User: How does this 70-residue minibinder sit on its target, a flavodoxin from Chloroflexota?

Starting design: QSEEEERRDEHQFIYKVFRGYLRKIVGSKEFEEYAEEIKEYLAMYGLSFSTLIKEFPDEPEIVEALREKQ

Target: MKALVVYDSVYGNTEKIAKAIGDAIAPSGEVKVLRAGEASPSELVSIDLLIVGSPTHAGRPVQAVQEFLKKVPELSLKGVKVAAFDTRISKKIVGVFGYAAGRIVDNLKKKGGSLVASPEGFFVTGGEGPLKGGELERAAAWVKGILGAKK

The predicted pose of the binder on its target:
Amino acid sequence: MKALVVYDSVYGNTEKIAKAIGDAIAPSGEVKVLRAGEASPSELVSIDLLIVGSPTHAGRPVQAVQEFLKKVPELSLKGVKVAAFDTRISKKIVGVFGYAAGRIVDNLKKKGGSLVASPEGFFVTGGEGPLKGGELERAAAWVKGILGAKK
Amino acid sequence: QSEEEERRDEHQFIYKVFRGYLRKIVGSKEFEEYAEEIKEYLAMYGLSFSTLIKEFPDEPEIVEALREKQ
Repeated sequence: MKALVVYDSVYGNTEKIAKAIGDAIAPSGEVKVLRAGEASPSELVSIDLLIVGSPTHAGRPVQAVQEFLKKVPELSLKGVKVAAFDTRISKKIVGVFGYAAGRIVDNLKKKGGSLVASPEGFFVTGGEGPLKGGELERAAAWVKGILGAKK
Repeated sequence: QSEEEERRDEHQFIYKVFRGYLRKIVGSKEFEEYAEEIKEYLAMYGLSFSTLIKEFPDEPEIVEALREKQ
């Protein structure tokens, strides 16, 4: 099994989640964890699983993740399992705008990806962090659920 | 796209969402409950109730509610 995790991060919180996800995949197969600005479309060749993550910024993924998604051609993810995550603060008003992971999932599905988990959010304790206690463990559990799902 | 253009696009999206949301909740218990949280959210993006008041000149009920909570 070959996985790619693509993310961007402003204060390191999303990076910590992305690395925890990569570490949880590594026993089960080949994984790369790349920043969005370093991920070229060639990295999508022959992957089984694409996971994309971003901080939530006014309800949307950060620009670097948006630019990565624009590089992914239509239908190029046909046969690829996809999932997305974000980092977010726990406030009612943030929920009014929506979250980055949902928008990422919508984009990946338009590119032909097969969604394998609901978009997931990981909480930070302020605009800059740190992550809420237990979120790295929750991220590992989330991706293990994805890997353990029967086809 | 420049950093200034990205911030402007972000602010325009924030204005659009808040116009719709505030139309629904001003004059209600929900607005009273969340007014401070809304103010804090705006501040994260360098915005304020004063900024929204300038952006919504055609929304008198919103403007009145925001002025009362400043």

Reply: It presents two helices. On the first, binder F13, I14, V17, F18 and Y21 cover a hydrophobic patch around target I93, V96 and F97. On the second, I38 and Y41 join that cluster, glutamates meet target K91 and K92, and Y45 reaches the target loop at H57 and A58. All structures and binding outcomes here are computed predictions, not measurements.

User: Binder E37 lies against target K91 and I93 and hydrogen-bonds to the backbone of K92 and I93. Does E37->W improve binding?

Reply: No, a large regression is predicted, with no reliable pose. Tryptophan is bulky and probably cannot replace the carboxylate's hydrogen bonds.

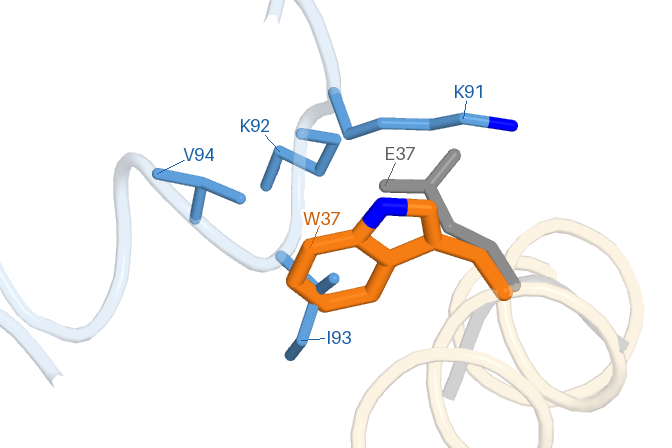
E37->W laid onto the earlier pose near target K91, K92, I93 and V94, with the old side chain gray, the new one orange and target residues blue. Each close-up shows one of several predicted models, with close polar atoms joined by dashes; the discussion ignores those that don't recur across predictions.

User: If we make the smaller substitution E37->V, do we lose affinity?

Reply: Yes, predicted affinity falls sharply, again without a settled pose. Since valine is small, the missing hydrogen bonds seem a better explanation than bulk alone.

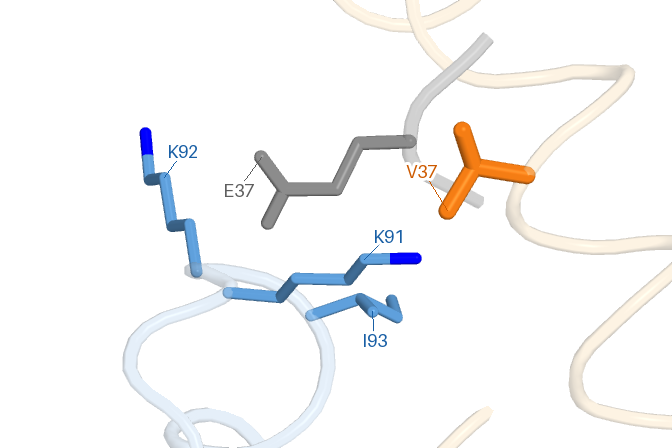
E37->V beside target K91, K92 and I93.

User: Binder Q1, in the opening loop, grazes target Q63. Would Q1->N be a gain or a loss?

Reply: Neither one, as modelled. The shorter asparagine keeps no steady contact, but there was probably little to lose.

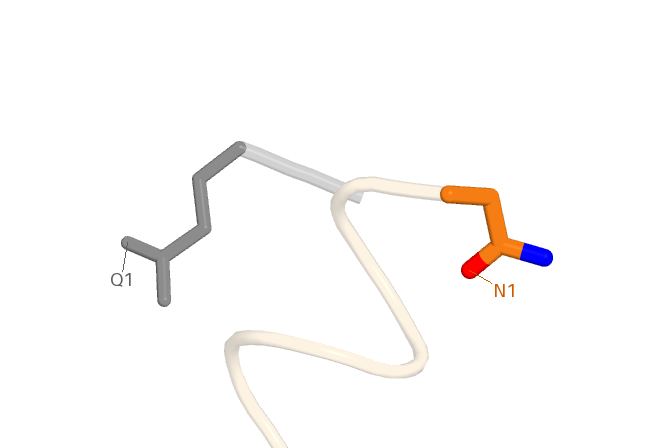
Q1->N with the old binder laid onto the new pose and no target residue close enough to draw.

User: Binder E30, on the second helix, forms a salt bridge with target K92. Is E30->Y an improvement?

Reply: No, a predicted regression, and the binder's placement becomes uncertain. Losing the negative charge opposite the lysine is the likely cost.

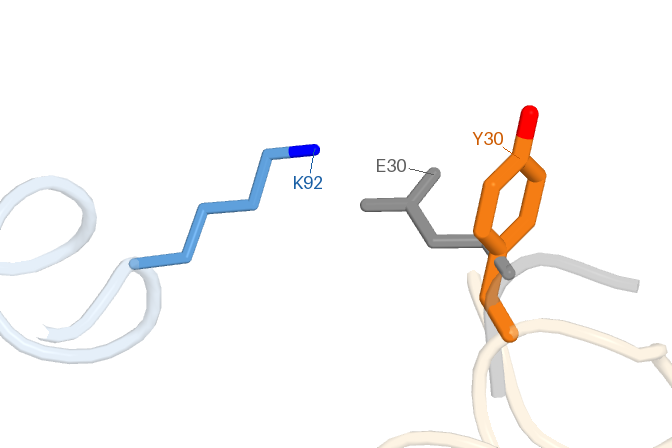
E30->Y beside target K92.

User: Binder I14 rests against target A58 and F97. Do we lose affinity with I14->Y?

Reply: Yes, computed affinity falls, and no dependable pose emerges. A space that suits isoleucine may be too tight for tyrosine. The starting design remains the current lead.

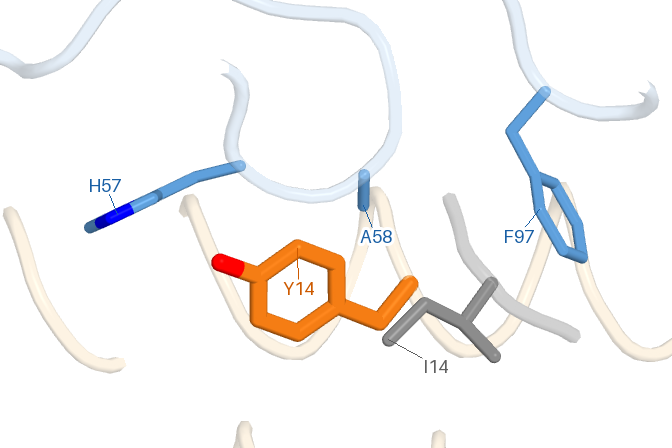
I14->Y near target H57, A58 and F97.

User: Binder E6, on the first helix, touches target Q63 and sits near the like charge of target E67. Would E6->Y be a gain or a loss?

Reply: A predicted gain. Y6 still lies against Q63, which also picks up a backbone hydrogen bond with binder Q1. Tyrosine plausibly relieves the charge repulsion while preserving the packing. This variant becomes the current lead.

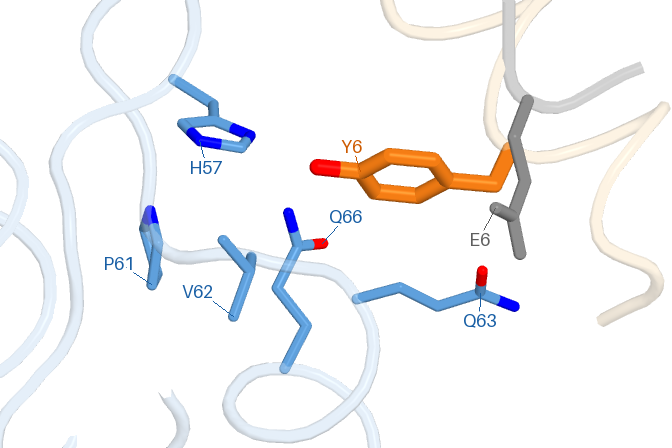
E6->Y near target H57, P61, V62, Q63 and Q66.

User: The next step is S2->T/E37->F. Binder S2, in the opening loop, brushes target Q63, while E37 holds the target backbone. Does the pair improve binding?

Reply: No, it is a predicted regression. T2 still brushes Q63, and F37 meets target K91, I93 and V94 without the hydrogen bonds. Binder Y34 shifts from target K92 to I93, F18 loses I93, and the E30 salt bridge disappears. The changes cluster around position 37, though this step cannot separate the two substitutions.

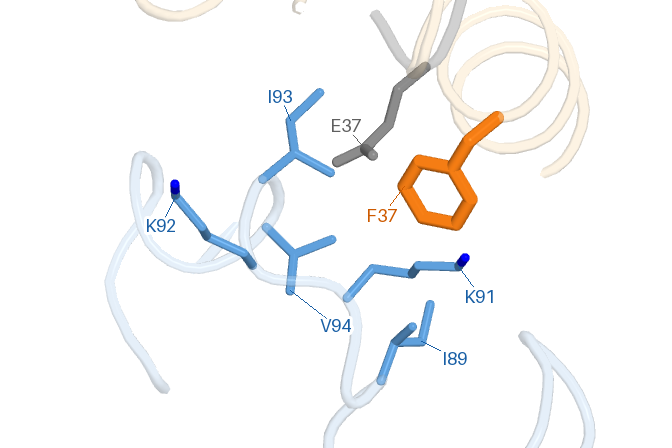
E37->F near target I89, K91, K92, I93 and V94.

User: Binder F18 contacts target I93 and F97. If we make F18->D, do we lose affinity?

Reply: Yes, predicted affinity drops steeply, leaving no trustworthy pose. Aspartate removes nonpolar surface and would put a charge against a hydrophobic patch, where shedding its water is probably costly.

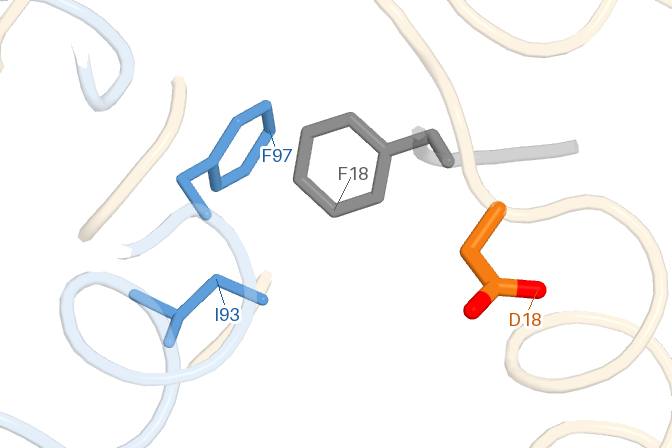
F18->D laid onto the earlier pose beside target I93 and F97.

User: In the current lead, binder F13 touches target A58, R60 and F97, and E30 pairs with K92. Would F13->L/E30->R be a gain or a loss?

Reply: A loss, as modelled. L13 keeps only R60, and R30 finds no stable partner, although binder M44 now reaches target I89. Reduced packing and a positive charge near the lysine could each contribute.

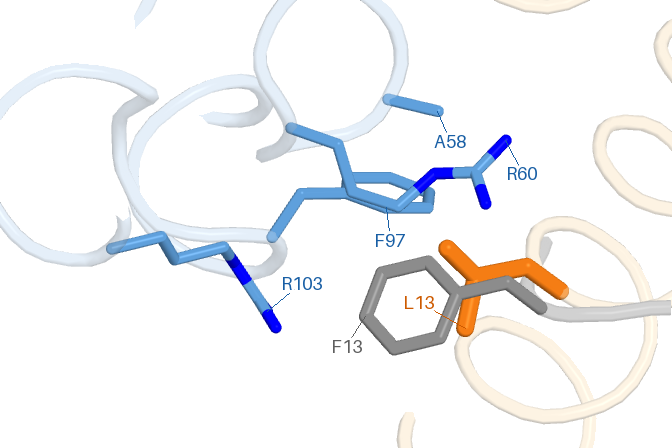
F13->L near target A58, R60, F97 and R103.

User: Binder E10 now only skims target H57, A58 and R60, while Y41 lies against target I93, V94 and F97. Is E10->Q/Y41->F an improvement?

Reply: Yes, a predicted improvement. Q10 skims the same loop, and F41 keeps the tyrosine's partners while adding target A58. Dropping the hydroxyl may suit these nonpolar surroundings, but removing the charge at position 10 may also help. Both substitutions join Y6 in the current lead.

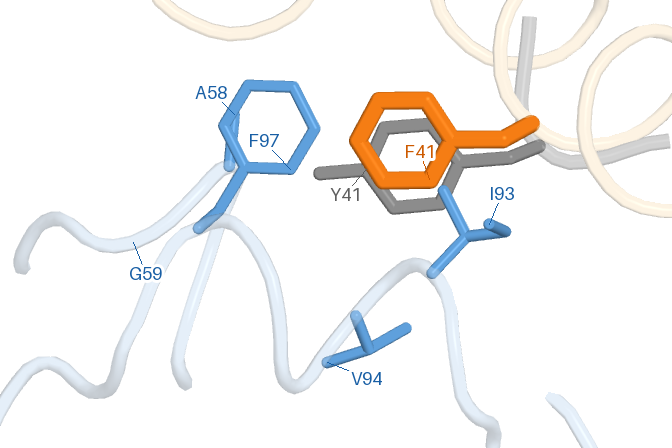
Y41->F among target A58, G59, I93, V94 and F97.

User: Binder Y6 rests on target Q63, and Y45 both touches target A58 and hydrogen-bonds to its backbone. Do we lose affinity with Y6->S/Y45->I?

Reply: Yes, a large fall is predicted. S6 hardly reaches Q63, I45 has no lasting contact, and binder Q1 loses its hydrogen bond. Both replacements seem too short to do the tyrosines' work, though their shares of the loss are unknown.

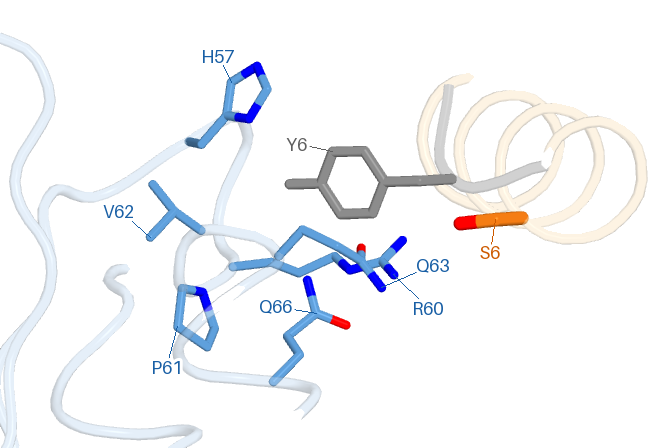
Y6->S near target H57, R60, P61, V62, Q63 and Q66.

User: Binder F13 now sits against target R60, F97 and R103. Would F13->E be a gain or a loss?

Reply: A computed loss. E13 makes only glancing contact with R60 and F97 and forms no salt bridge with either arginine. The ring's broad surface apparently matters more here than a complementary charge.

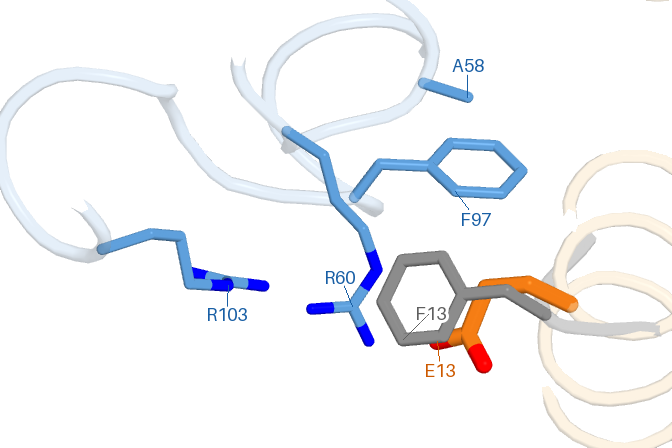
F13->E near target A58, R60, F97 and R103.

User: Binder S2 still just brushes target Q63. Does S2->T alone improve binding?

Reply: No, predicted binding is about the same, as is the faint contact, so the current lead keeps serine. This points toward E37->F as the costly half of the earlier pair.

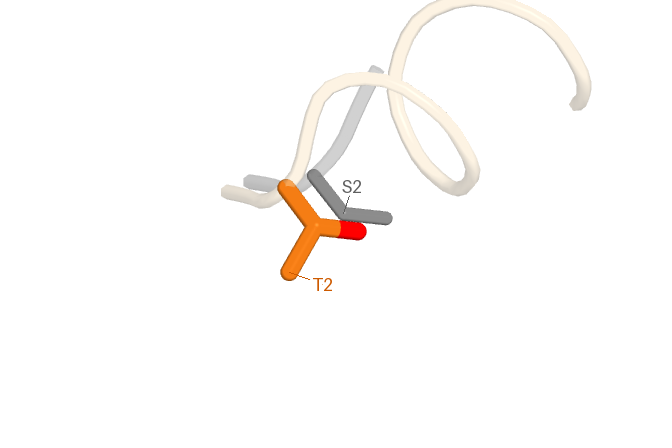
S2->T, with no target residue close enough to draw.

User: Binder Q10, on the first helix, lightly touches target H57, A58 and R60. If we make Q10->F, do we lose affinity?

Reply: Yes, modelled affinity falls, even though F10 settles against H57 and A58. The contacts do not explain this result.

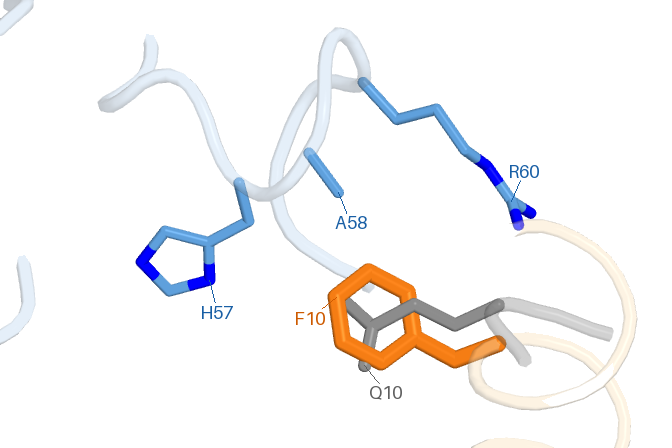
Q10->F beside target H57, A58 and R60.

User: Binder E37 still bonds to the backbone of target K92 and I93. Would E37->F alone be a gain or a loss?

Reply: A large predicted loss, with no convincing pose. Phenylalanine, valine and tryptophan differ in size but all lack the carboxylate, which suggests that this site depends on its hydrogen bonds and perhaps its charge.

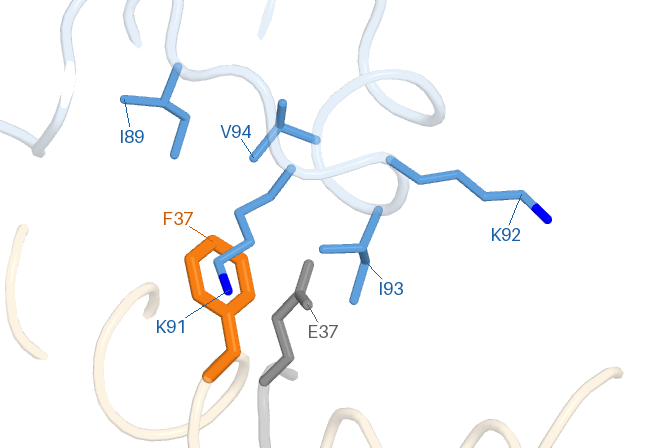
E37->F near target I89, K91, K92, I93 and V94.

User: Binder F18 still contacts target I93 and F97. Does F18->M represent an improvement?

Reply: Yes, a large predicted improvement, making this the current lead. M18 keeps only F97, so the contacts alone do not account for the gain. Methionine is nonpolar, unlike aspartate, and more flexible than phenylalanine, which may let the surrounding cluster fit more comfortably.

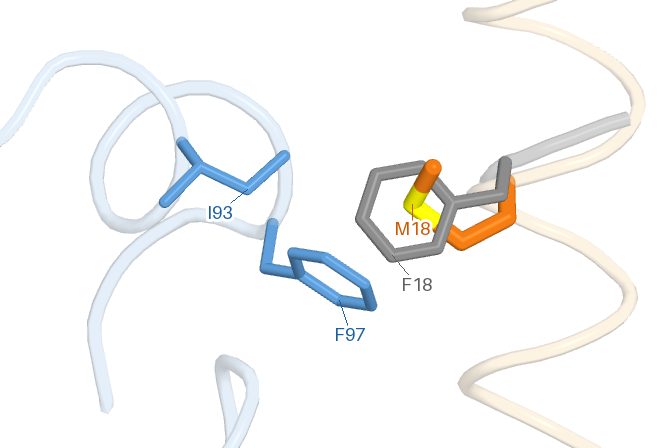
F18->M beside target I93 and F97.

User: Which design ranks best overall?

Reply: The one carrying E6->Y/E10->Q/F18->M/Y41->F. It is predicted to bind far better than the starting design, and its interface is modelled with confidence.

Final design: QSEEEYRRDQHQFIYKVMRGYLRKIVGSKEFEEYAEEIKEFLAMYGLSFSTLIKEFPDEPEIVEALREKQ

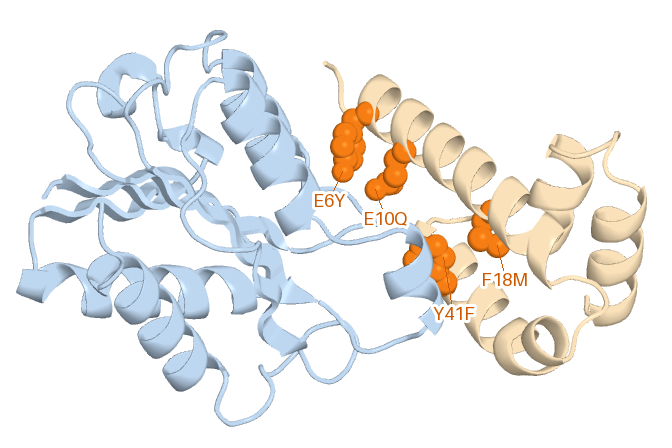
The final complex, with the target pale blue, the binder pale orange and the side chains that differ from the start as orange spheres.

User: What does this target want from a binder?

Reply: The predictions favor a largely nonpolar face over target I93, V96 and F97, built from binder F13, I14, V17, M18, Y21, I38 and F41. Fit seems to matter more than size: methionine outranks phenylalanine at 18, and isoleucine outranks tyrosine at 14. F41 is favored together with Q10, though neither is tested alone.

Around that core, they favor glutamate at 37 for the backbone of target K92 and I93, glutamate at 30 for the charge of K92, and a neutral tyrosine at 6 against target Q63, near E67. Binder Y45 supplies a hydrogen bond to the backbone of target A58 and looks worth keeping, although it is only replaced as part of a pair.

They disfavor hydrophobic replacements at 37, giving up the acid at 30, acidic residues at 13 or 18, tyrosine at 14 and phenylalanine at 10. Conservative substitutions at binder positions 1 and 2 make little predicted difference.